# Editing a nanobody against a Bacteroidota response regulator

A methionine on a helix offers its flexible, nonpolar side chain at the binding site of this target, a response regulator from a Bacteroidota bacterium, possibly represented by a single domain. Acidic residues lie on the same helix, with loops close by. The binder is a nanobody, numbered sequentially along its chain. All structures and outcomes here are model-based predictions, and none has been tested experimentally.

Target sequence: MKIMIVDDNAGMREMIRDIACRTSDEVVECSDGGTAVTEFGRFRPDTVLMDIEMKGMDGFTAAGHITNIDPAARIIFVTSHNTSAFRTKAKLLHVTGFVCKDRLSDLLTLLERTPSSTPSSEEERS

Starting nanobody: QVQLQESGGGLVQAGGSLRLSCAASGSTSSNNIMGWYRQAPGKEREFVAAIISEDTTVYADSVKGRFTISRDNAKNTVYLQMNSLKPEDTAVYYCAVFDLGKYSFRYWGQGTQVTVSS

Co-folded model of the target and the binder:
Amino acid sequence: MKIMIVDDNAGMREMIRDIACRTSDEVVECSDGGTAVTEFGRFRPDTVLMDIEMKGMDGFTAAGHITNIDPAARIIFVTSHNTSAFRTKAKLLHVTGFVCKDRLSDLLTLLERTPSSTPSSEEERS
Amino acid sequence: QVQLQESGGGLVQAGGSLRLSCAASGSTSSNNIMGWYRQAPGKEREFVAAIISEDTTVYADSVKGRFTISRDNAKNTVYLQMNSLKPEDTAVYYCAVFDLGKYSFRYWGQGTQVTVSS
Repeated sequence: MKIMIVDDNAGMREMIRDIACRTSDEVVECSDGGTAVTEFGRFRPDTVLMDIEMKGMDGFTAAGHITNIDPAARIIFVTSHNTSAFRTKAKLLHVTGFVCKDRLSDLLTLLERTPSSTPSSEEERS
Repeated sequence: QVQLQESGGGLVQAGGSLRLSCAASGSTSSNNIMGWYRQAPGKEREFVAAIISEDTTVYADSVKGRFTISRDNAKNTVYLQMNSLKPEDTAVYYCAVFDLGKYSFRYWGQGTQVTVSS
């Protein structure tokens, strides 16, 4: 899968990559919304993991621009702030999902990546 | 203000086992992520394993099936059980805590050396 991770905190980007991405994934990291919009057109990711609160262009504005480029873009917000205002705005943008950073296991569910507590090897399921 | 202390490293022959411990002290949010990274000489620090919730663990592909991460919340301690050790597992192992408060902070331990001889 081609994944774009957008967050202005380098430690957070690395942790999201370590947790949510497989070795077989092609991953691009962006530190701001403007770069994310530019890289979206070039990289054409299958999924964008987007922080909301960033300096310069915020995640809502970046998501709006990305959706204008590709109305079928899959955008999952990954944010520290779980307010009703943010959830409402995300719904109006018709993004694929909204995940709080304190529940990153929900991101695994949205990416259809089963946690290792129940190993799902197709070779082990006859 | 999180302080991390690793223990349990050492020298072991290939095929052997070690159990690393990391005790966290100081103020943390109730929603932190605890894990392990390692760094071999001349290489970048790499992810090993993390506990991201009570029932959710994540492993690097290179250690799946050999390493098991666990957590004792009463002791605020994370463990890494390392089985079937290989020479390529030789590294300094670092405990990491990601504090998910208002400003996300990642804290590192001082590291513990694991050396696997052939």

Each candidate is made from the current lead and compared with it.

## 1. I33V, S53I and F98P

In the starting nanobody, Ile33 of CDR1 rests against the target's Met15, Ser53 of CDR2 grazes Ser105, and Phe98 of CDR3 covers Gly11, Met12 and Met15. Together, I33V, S53I and F98P are predicted to reduce affinity sharply. No reliable binding arrangement emerges. Less nonpolar surface against the methionines is a plausible cause, though the edits cannot be separated here.

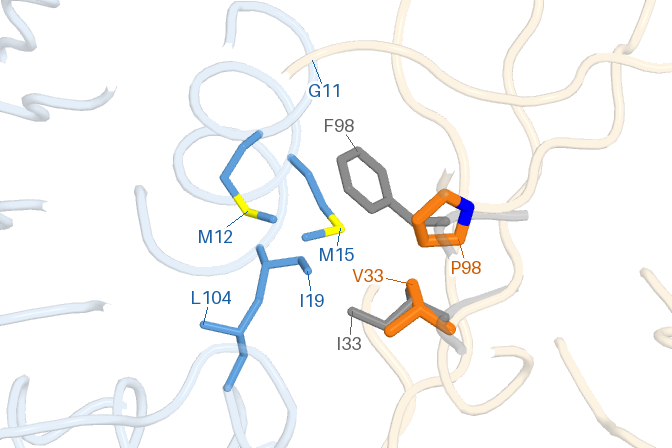
F98P and I33V, overlaid on the earlier pose, appear near target Met12 and Met15, with old side chains gray, new ones orange and target residues blue. Each close-up shows one of several predicted models, with close polar atoms joined by dashes; the description keeps to bonds found in a majority of the models.

## 2. T56V

The binder's Thr56, in CDR2, touches the target's Ser105 and Pro115. For the T56V variant, the modelled interface binds about as well as before, and the edit is not kept. Valine has nearly the same shape and reaches the same residues, suggesting that the threonine hydroxyl contributes little.

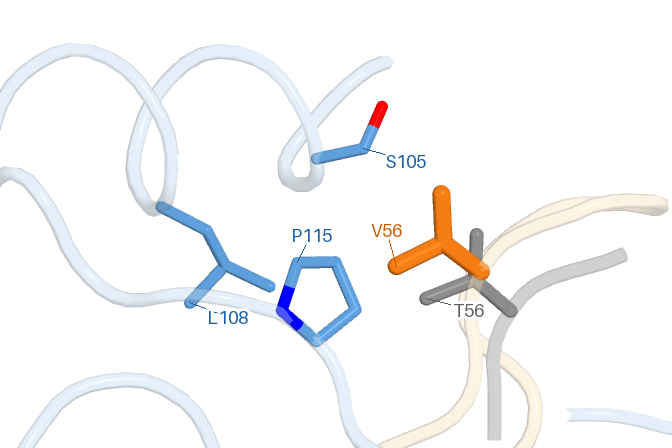
T56V is shown with target Ser105, Leu108 and Pro115.

## 3. I52P, T57I and S104Q

In CDR2, Ile52 lies against the target's Ile19 and Leu104, while Thr57 brushes Ser117. The binder's Ser104, in CDR3, lightly contacts Asn9, Met12 and Ser80. The predicted verdict on these edits is greatly reduced binding, with no dependable placement of the nanobody. Proline may distort CDR2 and remove hydrophobic contact, but either accompanying edit could contribute.

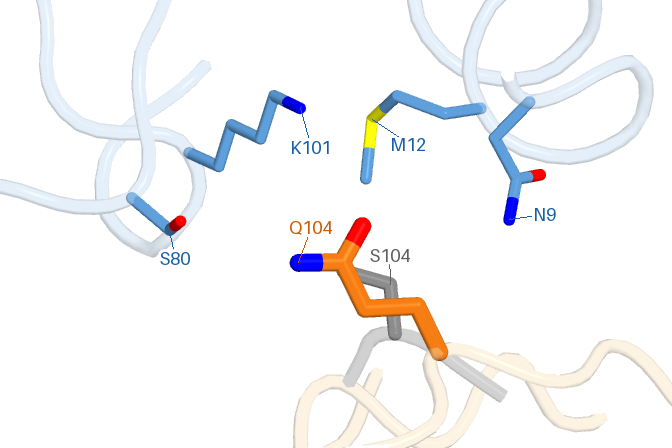
S104Q is shown with target Asn9, Met12, Ser80 and Lys101.

## 4. F98P

This candidate replaces only the binder's Phe98, whose ring spans the target's Gly11, Met12 and Met15. Against the current lead, F98P likely loses on predicted binding by a wide margin. The complex is too uncertain to assign contacts. Proline both removes the aromatic surface and constrains the backbone, and this edit alone would suffice to explain the first candidate's result.

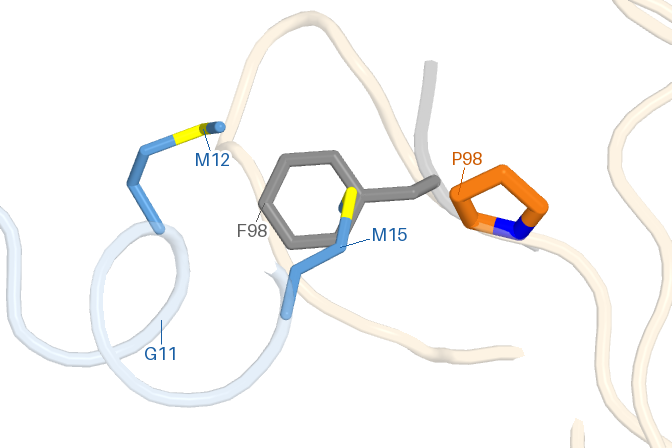
F98P is shown with target Gly11, Met12 and Met15.

## 5. I52L

I52L moves the branch point of the binder side chain that meets the target's Ile19 and Leu104. As a result, predicted affinity increases, and this candidate becomes the current lead.

Leu52 keeps both contacts and adds Ser105. Nearby, binder Ser53 gains a hydrogen bond to the backbone of Asp102, and Glu54 gains one to the backbone of Ser105 while contacting Arg103. Binder Asn31 loses its contact with Asp102. Leucine's shape apparently lets CDR2 settle more favorably against this stretch of the target.

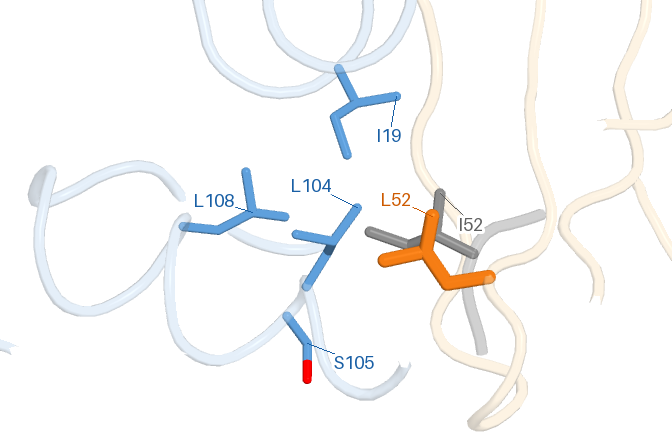
I52L is shown with target Ile19, Leu104, Ser105 and Leu108.

## 6. R106F

The binder's Arg106, in CDR3, forms a salt bridge with the target's Glu14. R106F, compared with the current lead, is predicted to reduce affinity substantially and is not retained.

Phe106 lies against Gly11, Met12 and Met15, and the nanobody shifts. Framework Arg45 takes up the salt bridge, Tyr37 trades its packing against Asp18 for Glu14, Ile33 reaches target Leu104, and Phe98 loses Gly11. In this sequence context, the rearrangement may cost more than the new ring supplies.

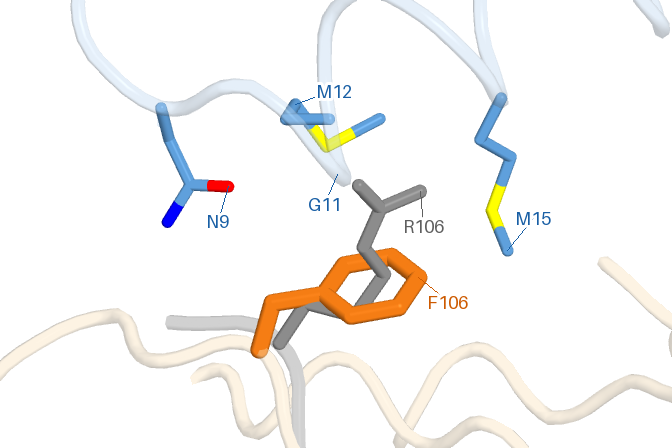
R106F is shown near target Gly11, Met12 and Met15, with the old binder overlaid on the new pose.

## 7. E54Y

Glu54 in CDR2 contacts the target's Arg103 and hydrogen-bonds to both the backbone and side chain of Ser105. For the E54Y variant, the interface is expected to bind far worse, and no trustworthy pose is found. A bulky, neutral ring probably cannot reproduce the carboxylate's interactions beside a positively charged residue.

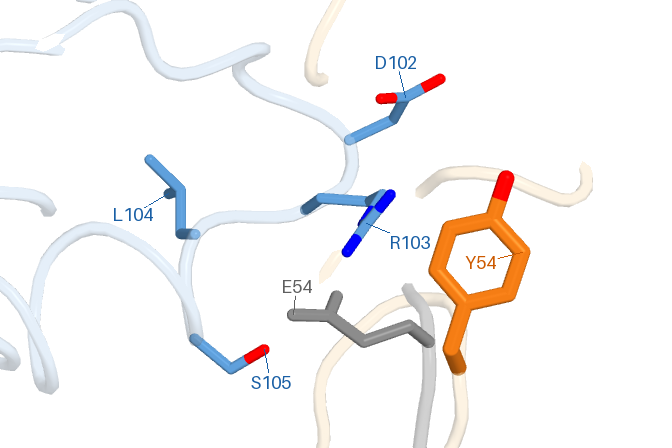
E54Y, overlaid on the earlier pose, is shown with target Asp102, Arg103, Leu104 and Ser105.

## 8. T57N, V58W and R106N

In the current lead, Thr57 makes a backbone-to-backbone hydrogen bond with the target's Ser116, Val58 touches Ile19, and Arg106 pairs with Glu14. The computed verdict on these edits is much weaker binding, without a credible docked arrangement. Tryptophan could crowd Ile19, and asparagine cannot keep the salt bridge, but their individual effects are unresolved.

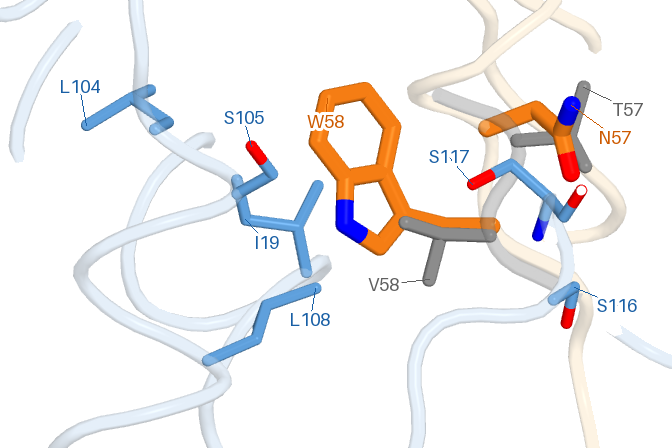
V58W and T57N, overlaid on the earlier pose, are shown near target Ile19, Ser116 and Ser117.

## 9. S53D, S104Y and R106F

The binder's Ser53 hydrogen-bonds to the backbone of target Asp102, Ser104 bonds through its own backbone to Asn9, and Arg106 pairs with Glu14. Against the current lead, this combination likely wins on predicted binding, and all three edits are carried forward.

Asp53 contacts Arg103 and hydrogen-bonds to the backbones of target Leu104 and Ser105, as well as the Ser105 side chain. A short carboxylate is well suited to accepting bonds from backbone amides. Binder Tyr104 rests against Met12 and Lys101, while Phe106 covers Gly11, Glu14 and Met15.

In the framework, Arg45 pairs with Glu14 and Asp61 bonds to Thr23. Asn31 regains Asp102, although Leu52 loses target Leu104 and Ser105, and Glu54 loosens from Arg103. Since R106F alone was unfavorable, its companions may help accommodate the ring, but no single edit can be credited.

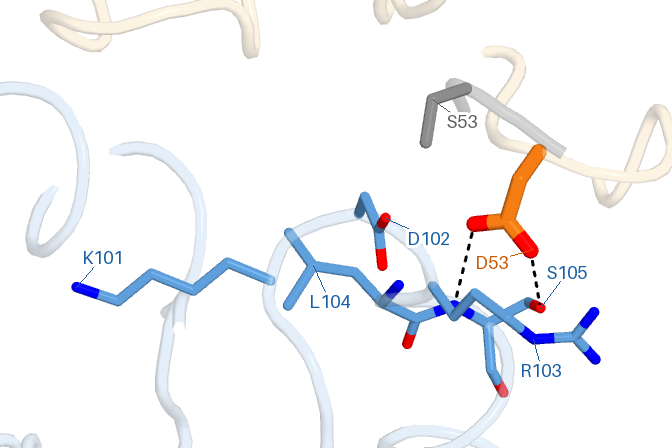
S53D is shown with target Asp102, Arg103, Leu104 and Ser105.

## 10. E54G, L100A and Y103K

Binder Glu54 now only skims the target's Arg103. In CDR3, Leu100 lightly touches Met12, Lys101 and Asp102, and the backbone of Tyr103 bonds to Asn9. As a result of these edits, predicted affinity decreases steeply.

Ala100 contacts Asp102, but neither Gly54 nor Lys103 holds a persistent contact. The nanobody moves: Ile33 reaches target Leu104, while packing is lost between Asn31 and Asp102, Tyr37 and Asp18, and Phe98 and Gly11. Residues with little direct contact may still help position the loops.

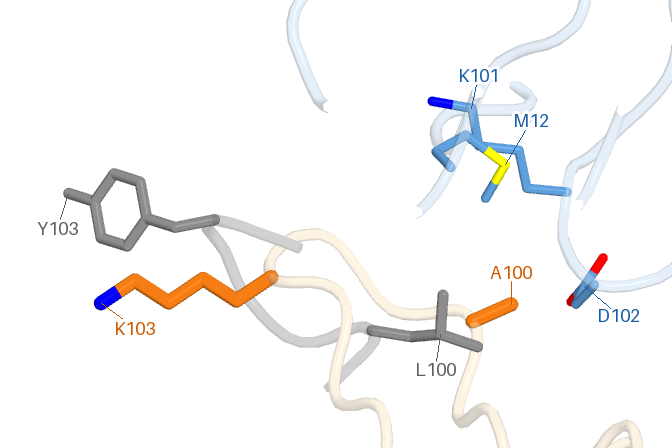
L100A and Y103K are shown with target Met12, Lys101 and Asp102.

## 11. T56V

In the current lead, binder Thr56 sits against the target's Ser105. T56V is predicted to roughly preserve affinity and is not adopted. Valine keeps that contact, and Leu52 regains its own with Ser105. Shape again seems to matter more here than the hydroxyl.

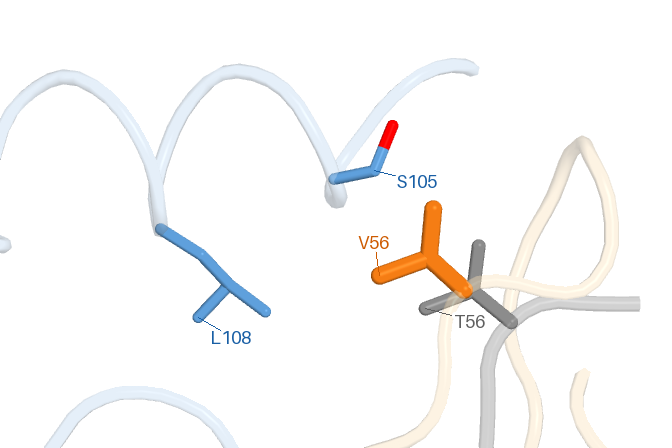
T56V is shown with target Ser105 and Leu108.

## 12. I33T, D53E and Y104F

Binder Ile33 contacts the target's Met15, Asp53 engages the stretch from Arg103 to Ser105, and Tyr104 meets Met12 and Lys101. For this variant, the modelled interface binds far worse, and its geometry is unresolved. Each edit is chemically modest, yet a longer acid might overshoot the hydrogen bonds, threonine adds polarity beside methionine, and phenylalanine lacks a hydroxyl. Any of these could matter.

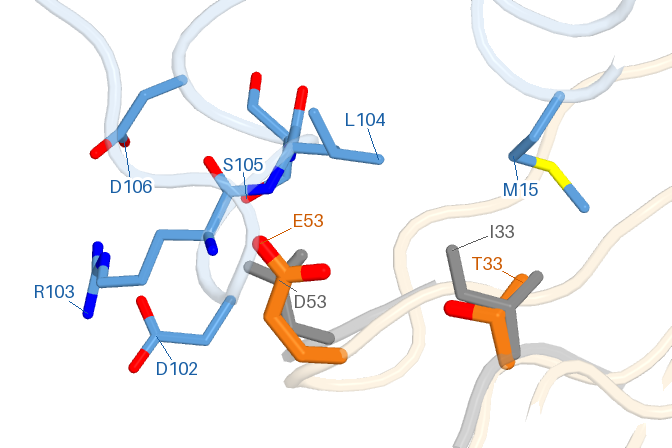
D53E and I33T, overlaid on the earlier pose, are shown near target Met15, Arg103, Leu104 and Ser105.

## 13. T56F

This edit places an aromatic ring at binder Thr56, next to the target's Ser105. The predicted verdict on T56F is severely reduced binding, and the nanobody finds no convincing position. Because valine is tolerated, the likely problem is bulk rather than loss of polarity.

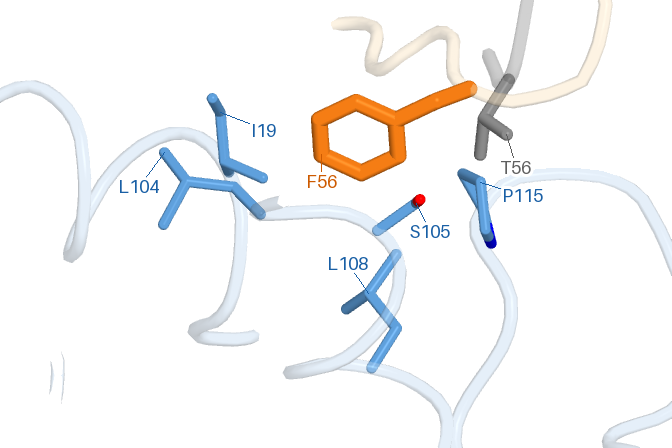
T56F is shown with target Ile19, Ser105, Leu108 and Pro115.

## 14. L52Y, Y104G and F106D

Binder Leu52 contacts the target's Ile19, Tyr104 contacts Met12 and Lys101, and Phe106 spans Gly11, Glu14 and Met15. Against the current lead, these edits likely lose heavily on predicted binding, leaving no well-defined complex. Two CDR3 rings disappear, an acid is introduced where Glu14 could repel it, and tyrosine may crowd Ile19. Their shares of the loss are unknown.

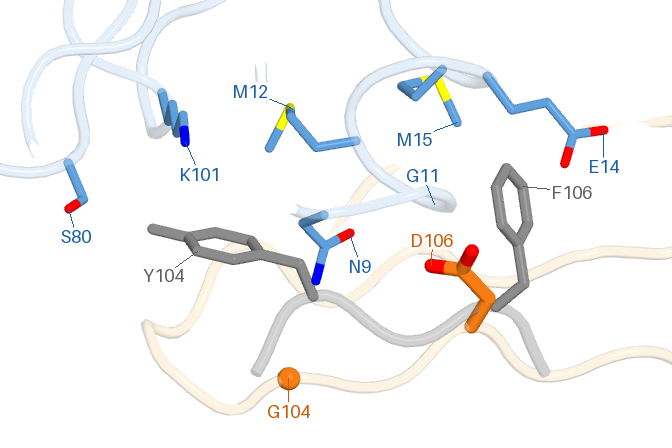
F106D and Y104G, overlaid on the earlier pose, are shown near target Met12, Glu14, Met15 and Lys101.

## 15. L52Y, D53R and Y103D

Binder Leu52 rests on the target's Ile19, Asp53 bonds to Leu104 and Ser105 beside Arg103, and the Tyr103 backbone bonds to Asn9. As a result of these edits, expected affinity falls markedly, with no reliable pose. Arginine at position 53 would replace a hydrogen-bond acceptor with a positive charge near Arg103. That is a plausible conflict, though the other edits may also contribute.

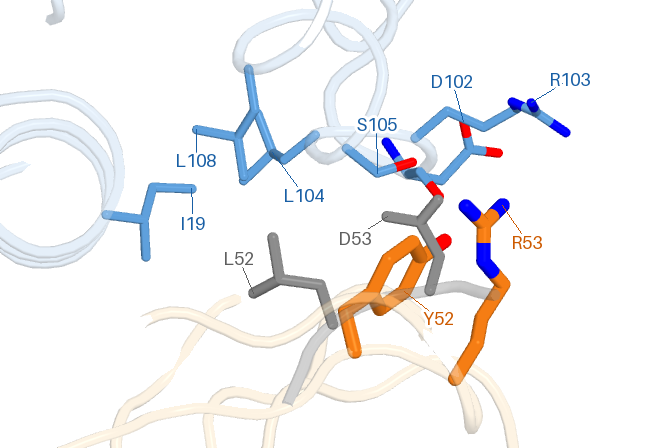
D53R and L52Y, overlaid on the earlier pose, are shown near target Ile19, Arg103, Leu104 and Ser105.

## 16. F98A

F98A trims the binder ring covering the target's Gly11, Met12 and Met15 to a methyl group. Compared with the current lead, it is predicted to reduce affinity and is not kept.

Ala98 retains only Met15. Binder Tyr103 loses its bond to Asn9 and Phe106 loses Glu14, while new contacts of Thr56 with Pro115 and Thr57 with the Ser116 backbone evidently do not compensate. Together with the proline result, this suggests that the ring itself helps seat CDR3.

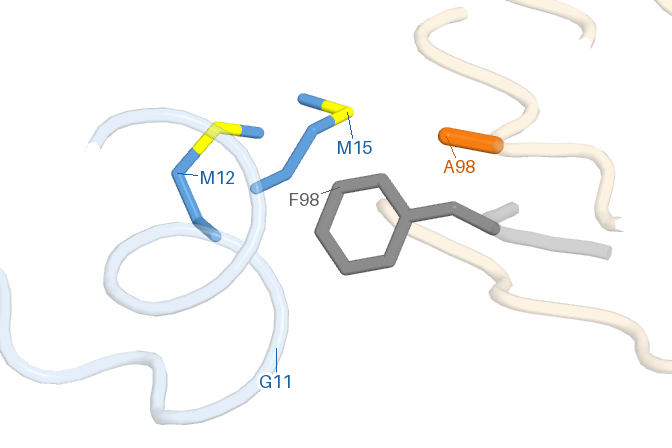
F98A is shown with target Gly11, Met12 and Met15.

## The final design and what the target favors

The best design is candidate 9, carrying I52L, S53D, S104Y and R106F. It is predicted to bind far better than the starting nanobody, with moderate confidence in the modelled interface.

Final nanobody: QVQLQESGGGLVQAGGSLRLSCAASGSTSSNNIMGWYRQAPGKEREFVAAILDEDTTVYADSVKGRFTISRDNAKNTVYLQMNSLKPEDTAVYYCAVFDLGKYYFFYWGQGTQVTVSS

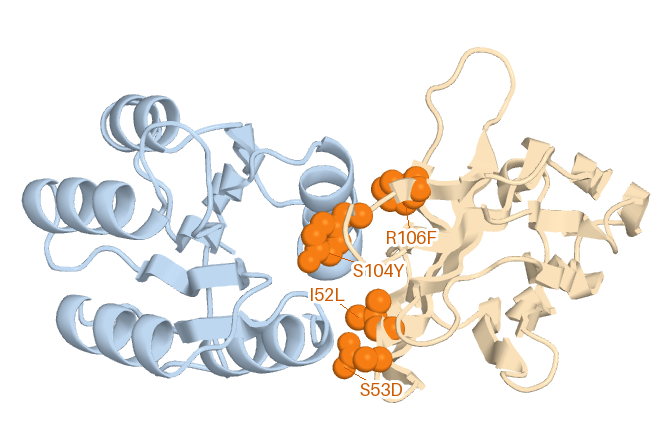
The final complex shows the target in pale blue and the binder in pale orange, with side chains that differ from the start as orange spheres.

The predictions favor broad nonpolar coverage of the target's Gly11, Met12 and Met15, supplied by binder Phe98 with Ile33, Tyr104 and Phe106. The last two are supported only in combination with Asp53. Near the target's Ile19, they favor aliphatic side chains, with leucine preferred to isoleucine at binder position 52 and valine retained at 58.

The target's stretch from Arg103 to Ser105 appears to suit a short acid at binder position 53, beside Glu54, and a compact threonine or valine at 56. The framework completes the modelled interface, with Arg45 meeting Glu14, Tyr37 and Phe47 meeting Asp18, and Asp61 meeting Thr23.

The predictions argue against proline or alanine at binder position 98, tyrosine at 54, phenylalanine at 56, and R106F on its own. Less certainly, because those edits came in groups, they also discourage proline or tyrosine at 52, a longer or positive side chain at 53, and an acid facing the target's Glu14.